User: How can an antibody grip a mostly helical surface that mixes positive and negative charges with aromatic rings and very small side chains? That is the problem on this bacterial protein, which contains a PadR transcription regulator N-terminal domain.

Target: MLNKQEILRGLTDTLILGRLYSKDSYGYEINKQIHQKSSSLFQLTEATLYTAFRRLEAAGLLTSYWGDGDTGARRRYYSITKTGKKLYRENVNDWEGFSAAISGLLEL

Starting Fv, heavy (HC) and light (LC) variable domains: VH: EVQLQESGPSLVKPSQTLSLTCSVTGDSITSRYWSWIRKFPGNKLEYMGYIVGEEDADYHPSLKSRISITRDTSKNQHYLQLSSVTTEDTATYYCANRKLVYWGEGTLVTVSA VL: DIVLTQSPATLSVTPGDSVSLSCRASQSVEIYLHWYQQKSHESPRLLIKYVNQLESGIPSRFSGSGSGTDFTLSINSVETEDFGMYFCQQSRKDLYTFGGGTKLEIK

This is the structural model for those sequences.
Amino acid sequence: MLNKQEILRGLTDTLILGRLYSKDSYGYEINKQIHQKSSSLFQLTEATLYTAFRRLEAAGLLTSYWGDGDTGARRRYYSITKTGKKLYRENVNDWEGFSAAISGLLEL
Amino acid sequence: EVQLQESGPSLVKPSQTLSLTCSVTGDSITSRYWSWIRKFPGNKLEYMGYIVGEEDADYHPSLKSRISITRDTSKNQHYLQLSSVTTEDTATYYCANRKLVYWGEGTLVTVSA
Amino acid sequence: DIVLTQSPATLSVTPGDSVSLSCRASQSVEIYLHWYQQKSHESPRLLIKYVNQLESGIPSRFSGSGSGTDFTLSINSVETEDFGMYFCQQSRKDLYTFGGGTKLEIK
């Protein structure tokens, strides 16, 4: 069995940027969507997720703000920057070429 | 299966704005990335640009001053506007998805007085 | 911007011949090179993606090779339906470019 978590770990930043591309969101929702959209193949730990948020914000790829939760709890929302959107598009293109090359190498 | 269809006027006068619509139907490819391409007389293809989501567009540098690609997600349509056209903009115009696998049928637009 | 130069501009062959079409890039496009066929009055049709991966439904007589800046489309035993235009296209940059095309015509 392939270690899918280890293989996908290098994509953490890109996966986060992808969830934020069209809509601001917060950590729990981002992680939930990554898990659901990967058909449960990938789940980030809370530590990994918030470490990635700090890294992405420091690089100017995200900004953040406090939002009012309708359930009474405040939530830290993240918003992708224009630079973050550009990087995401580049990374998607790079992944497609990389995965095509790898699939060719793994062919039976 | 995704289907794309271009529509708009087939004749445009010089200096006017060319406006085309691409209508997307078929399976819900939840794609948010749409392209415009044109083919000149003489069989030269030019990638004009794309839109991602609602507002993120980028364009061929030679067209940047006069091109706009926009989208109305409620209608599953995206639009090309090319201003200040000349006879050199006469071409068959196509819309397509990001990977250029699904193409519209193309629409010939002639720019003539 | 990445310029793709196709040669020859026109290739005249008899059905049954095997042919090779060239595409050269002004800078490396790695494996982000794709091939399209366009017949008269039709939209372009993807034949091969990522240099050598045949698109679903495309006959196995089509094949691709190359990397970096130098790429080849090969057609083994040309059939009458293969005549038309062939274009290469790069996706290394998100503003794609196309080659000038090769016309495959009957001799």

Advisor: It needs to pair the charges while fitting the shape between them. All structures and binding effects here are predictions, not measurements. Numbering runs sequentially along each chain, with no antibody scheme. Each step mutates the template, meaning the best design so far.

User: Is HC Y50N with LC S91A worth pursuing?

Advisor: No, it is predicted to bind worse. In the template, HC Y50 hydrogen-bonds to target R89, and the LC S91 backbone to target N93. The variant has no reliable pose, and neither mutation can be blamed individually.

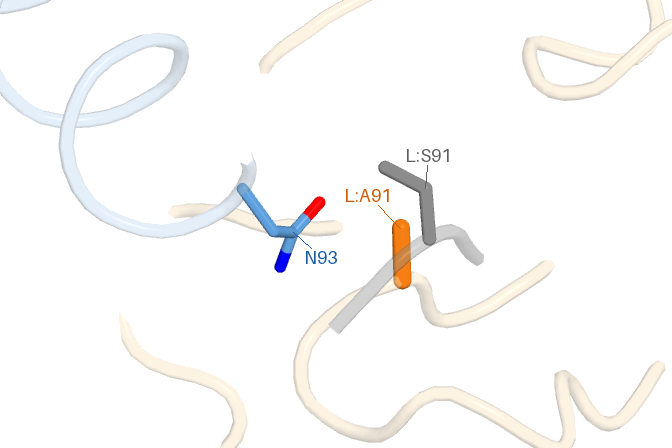
LC S91A beside target N93, with the old side chain gray, the new one orange and target residues blue. Here and below, any dashes link polar atoms that lie close in one sampled model; the text follows the consensus of the predictions, so the two can differ.

User: Does HC Y50I disrupt association?

Advisor: No, predicted association is about the same, so the template stays. Isoleucine loses the hydrogen bond to target R89, and LC Y32 loses its bond to the target N93 backbone. LC D94 gains a salt bridge to target K86 but approaches the like-charged target E90. These changes may roughly cancel.

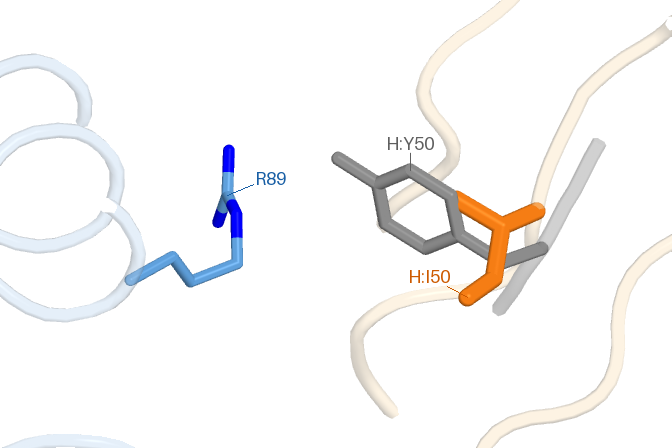
HC Y50I beside target R89.

User: What's the binding outcome of LC Y50R?

Advisor: A predicted reduction. This CDR-L2 tyrosine lies against target G97 and A100, while arginine yields no dependable pose. A flat ring probably covers such small residues better than a flexible, charged chain.

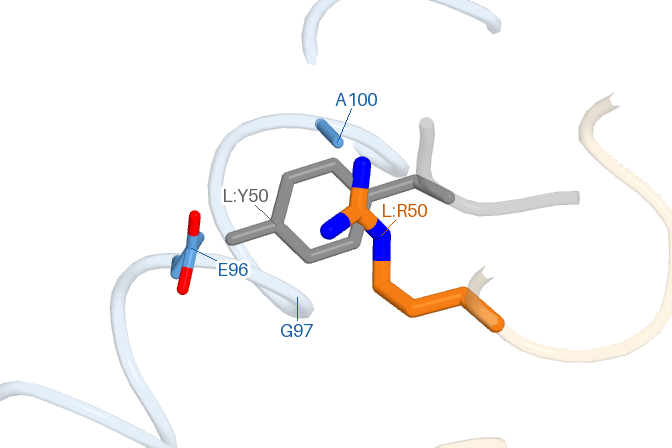
LC Y50R with target E96, G97 and A100.

User: Do HC D56R and HC R98P together make a better or a worse binder?

Advisor: A far worse one, by prediction. HC D56 forms a salt bridge with target K85, and HC R98 with target E96. The mutations reverse one charge and erase the other, which plausibly explains why no convincing pose remains, though their shares are unknown.

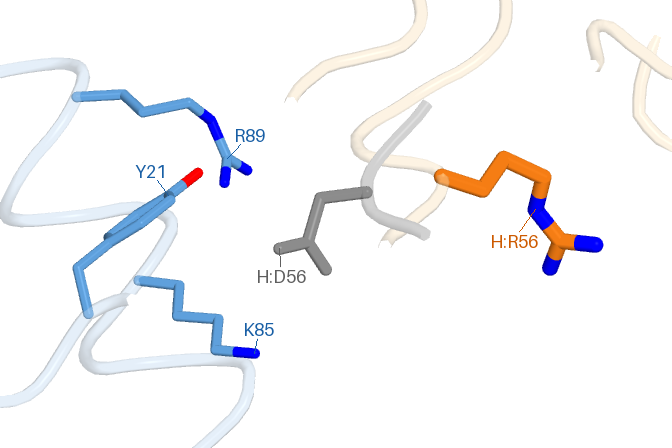
HC D56R with target Y21, K85 and R89.

User: Give me a call on LC D94E: keep, cut, or indifferent?

Advisor: Keep; predicted binding improves, and this becomes the template. The CDR-L3 aspartate only grazes target R89. Glutamate, one carbon longer, packs against it and forms a salt bridge, so reach is the likely benefit. HC R32 also gains packing on target Y21, while HC D56 loses packing on target K85.

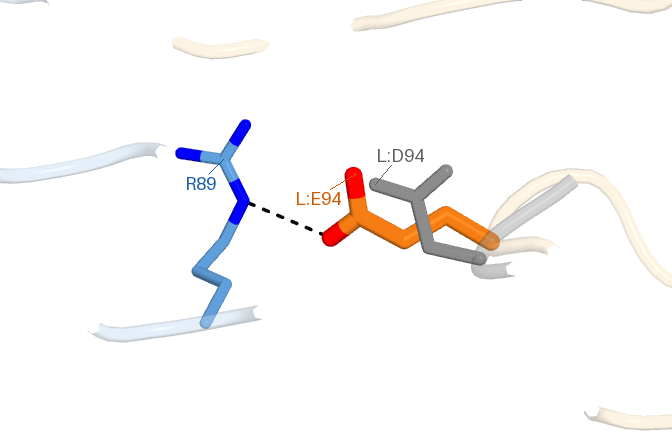
LC D94E beside target R89.

User: Is HC G53D worth pursuing?

Advisor: Not on this template, where it is predicted to bind far worse. The CDR-H2 glycine has no stable target contact and the variant has no reliable pose, so contacts don't explain the drop.

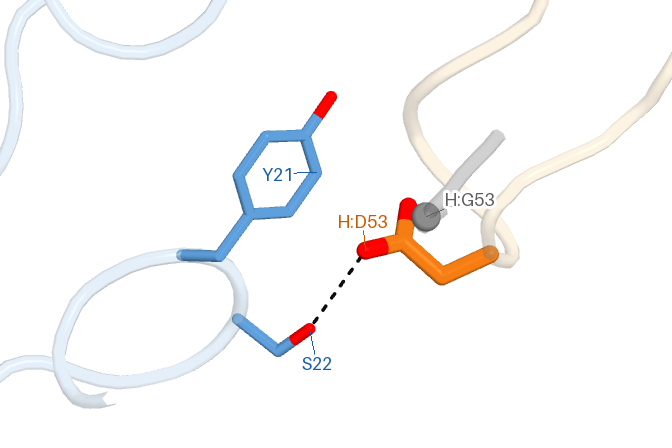
HC G53D with target Y21 and S22.

User: Does HC R32L disrupt association?

Advisor: No, predicted association is essentially unaffected, and the template stands. This CDR-H1 arginine packs against target Y21 and hydrogen-bonds to target S22, whereas leucine just brushes S22. Those contacts appear dispensable.

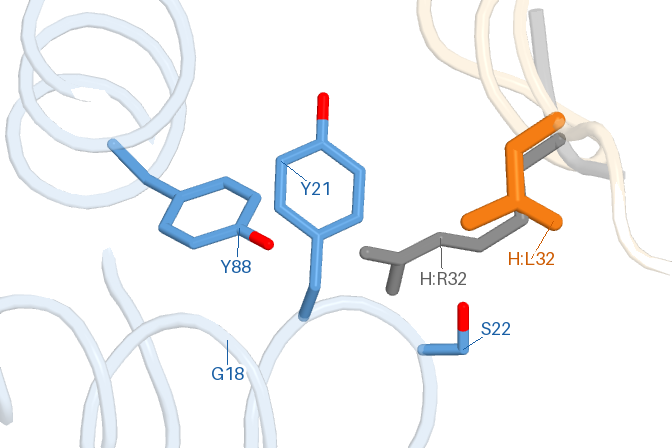
HC R32L with target G18, Y21, S22 and Y88.

User: What's the outcome of HC G53T with LC I31V?

Advisor: A large predicted reduction, with no trustworthy pose. Valine trims a side chain that rests on target G97, and threonine adds bulk to a glycine without steady contacts. The earlier HC G53D result casts suspicion on the threonine, but neither mutation is isolated.

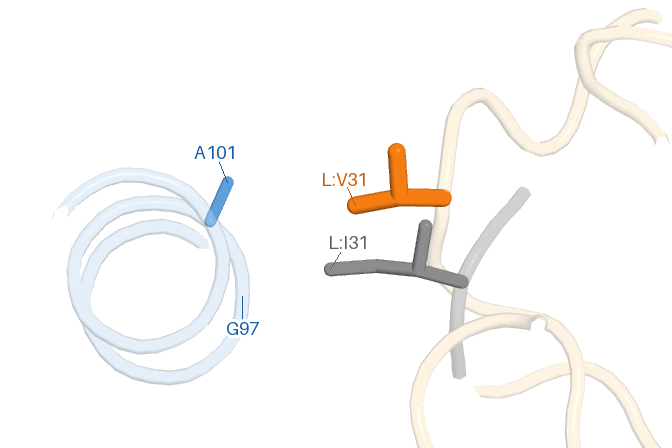
LC I31V with target G97 and A101.

User: Does LC E94G make a better or a worse binder?

Advisor: A worse one in the predictions. Glycine gives up both the packing and the salt bridge with target R89, supporting the value of glutamate's reach. LC Y32 also trades its contacts with target N93 for packing on target D94.

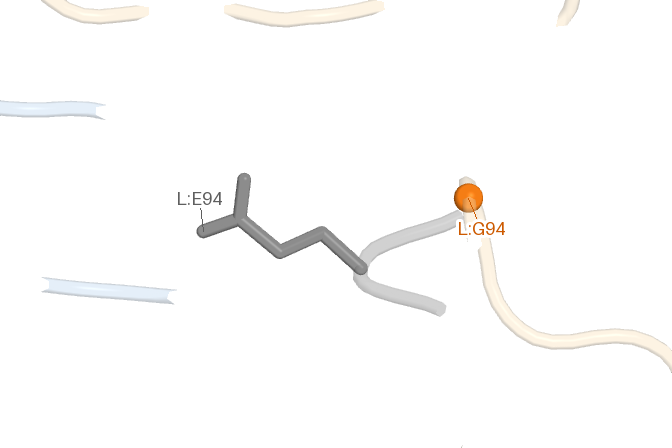
LC E94G, with the old binder laid onto the new pose and no target residue close enough to draw.

User: Your call on LC Y50P?

Advisor: Cut; predicted binding worsens sharply. The tyrosine covers target E96, G97 and A100, and proline leaves no credible pose. As with arginine, losing the aromatic face is a likely cause, and proline may also distort the loop.

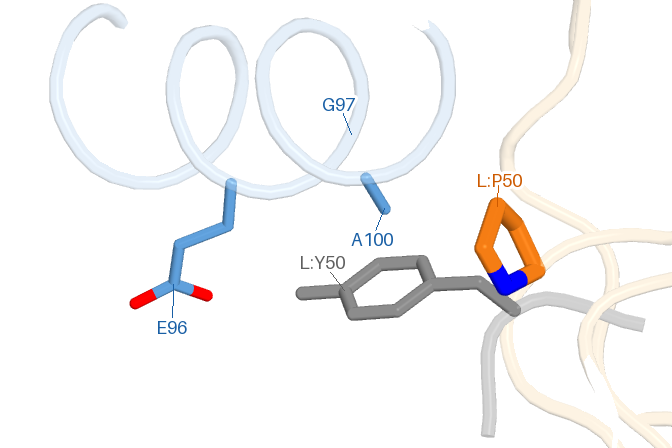
LC Y50P with target E96, G97 and A100.

User: Is HC R32Y with LC Y32S worth pursuing?

Advisor: Not for binding, which is predicted to stay comparable. The new HC tyrosine only skims target S22, losing the arginine's contacts. In CDR-L1, LC Y32 hydrogen-bonds to the target N93 backbone and packs against target N93 and G97, while serine hardly reaches G97. LC E30 nears the like-charged target D94, but LC I31 shifts from target G97 onto A100 and A101, perhaps compensating.

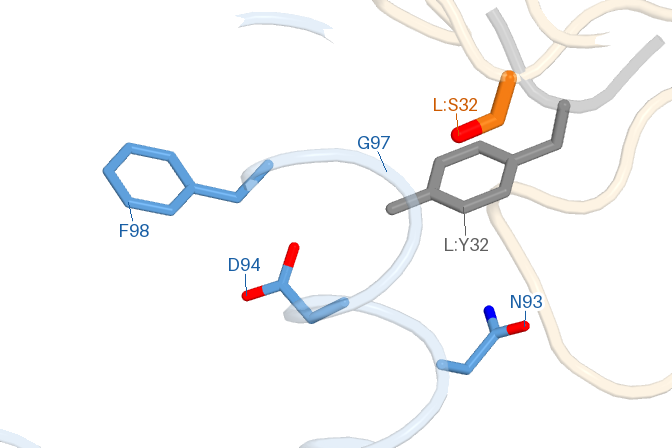
LC Y32S with target N93, D94, G97 and F98.

User: Does HC R98K with LC E94D disrupt association?

Advisor: Yes, severely, according to the prediction, and no reliable pose emerges. Both charges survive, but the side chains bridging to target E96 and R89, respectively, get shorter. Aspartate at LC 94 is already predicted to be weaker, and lysine's own effect is unresolved.

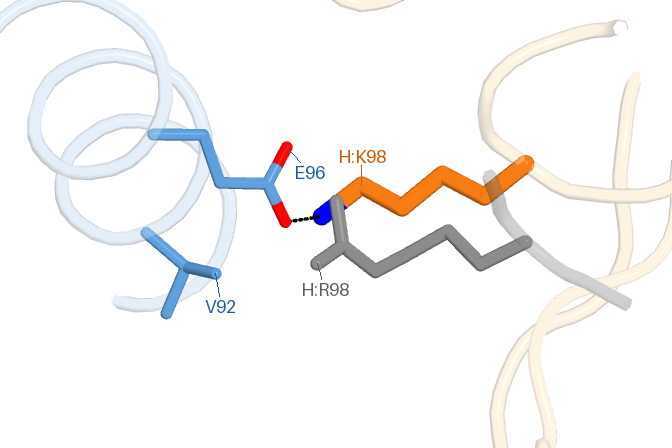
HC R98K with target V92 and E96.

User: What's the outcome of HC R32L with LC Y32K?

Advisor: No meaningful predicted shift, so the template stays. Leucine again only brushes target S22. Lysine keeps the backbone bond and packing at target N93, adds another hydrogen bond there and forms a salt bridge with target D94, but loses the packing on target G97. LC I31 picks up target A101. The new polar contacts may merely repay the cost of shedding water and losing the ring.

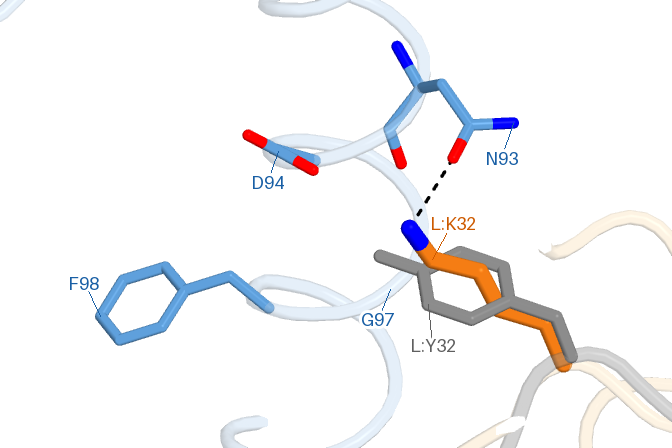
LC Y32K with target N93, D94, G97 and F98.

User: Does LC Y32W make a better or a worse binder?

Advisor: A better predicted binder, and the new template. Tryptophan preserves the hydrogen bond to the target N93 backbone and the packing on target N93 and G97, while extending onto target D94. Its broader ring probably covers this stretch of helix more fully. HC R32 loses its packing on target Y21.

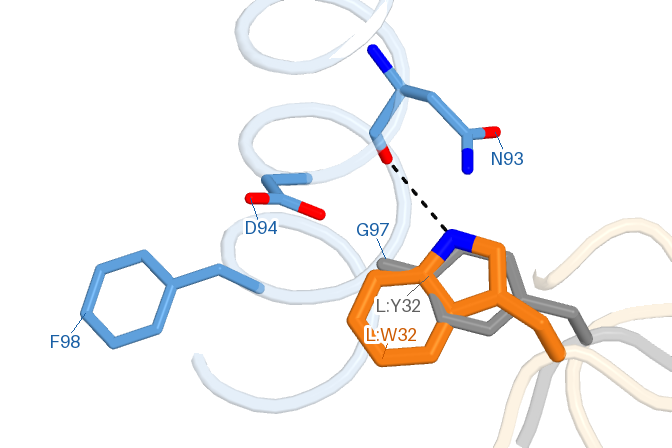
LC Y32W with target N93, D94, G97 and F98.

User: Keep, cut, or indifferent on HC G53D with HC D58I?

Advisor: Keep; predicted binding improves, making this the template. Neither original residue has a steady target contact. Now HC D53 hydrogen-bonds to target S22, and HC I58 packs against target R89. HC D56 switches its salt bridge from target K85 to R89, and both packs on and hydrogen-bonds to target Y21. LC I31 loses its packing on target G97, and LC E94 its packing on target R89.

HC G53D alone is strongly unfavorable on the earlier template, so context matters. Removing HC D58 may make room for another negative charge in this acidic loop, but HC D58I is never tested alone, and LC W32 is now present too.

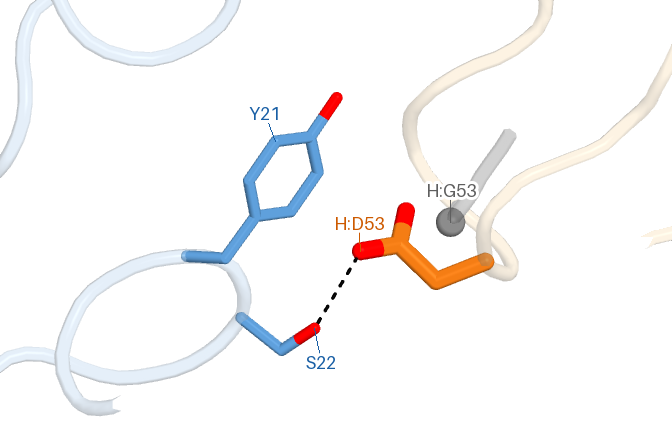
HC G53D with target Y21 and S22.

User: Which design is best overall?

Advisor: This latest one, carrying HC G53D, HC D58I, LC D94E and LC Y32W. It has a confidently modelled interface and is predicted to bind far better than the start.

Final sequence: VH: EVQLQESGPSLVKPSQTLSLTCSVTGDSITSRYWSWIRKFPGNKLEYMGYIVDEEDAIYHPSLKSRISITRDTSKNQHYLQLSSVTTEDTATYYCANRKLVYWGEGTLVTVSA VL: DIVLTQSPATLSVTPGDSVSLSCRASQSVEIWLHWYQQKSHESPRLLIKYVNQLESGIPSRFSGSGSGTDFTLSINSVETEDFGMYFCQQSRKELYTFGGGTKLEIK

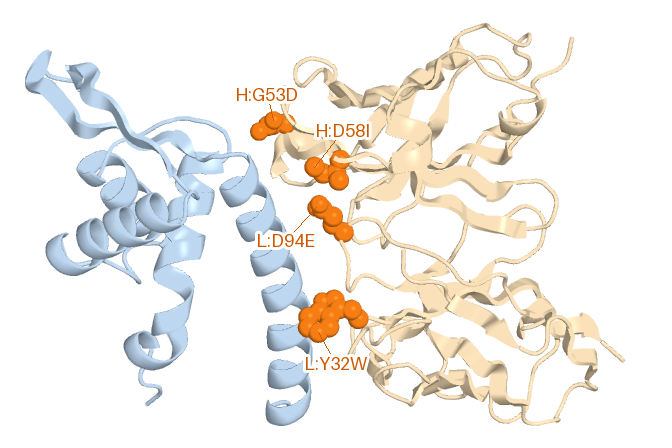
The whole final complex, with the target pale blue, the binder pale orange and side chains that differ from the start as orange spheres.

User: So what does this target want from a binder?

Advisor: The predictions favor acidic side chains with enough reach at its basic patch: LC E94 pairs with target K86 and R89, and HC D56 with R89, against which the nonpolar HC I58 packs. Further along the helix, they favor positive partners, LC R92 for target D94 and HC R98 for target E96. Broad aromatics, LC W32 and LC Y50, suit the surface around target N93, G97 and A100, supported by hydrogen bonds from LC S91 and LC Q53. At the edge, HC V52, D53 and D56 engage target Y21 and S22.

HC 32 tolerates the substitutions tried, and HC 50 accepts isoleucine. The predictions discourage replacing LC Y50 with arginine or proline, shortening LC E94, disturbing the HC D56 and HC R98 salt bridges together, or replacing HC G53 without regard to its neighbors.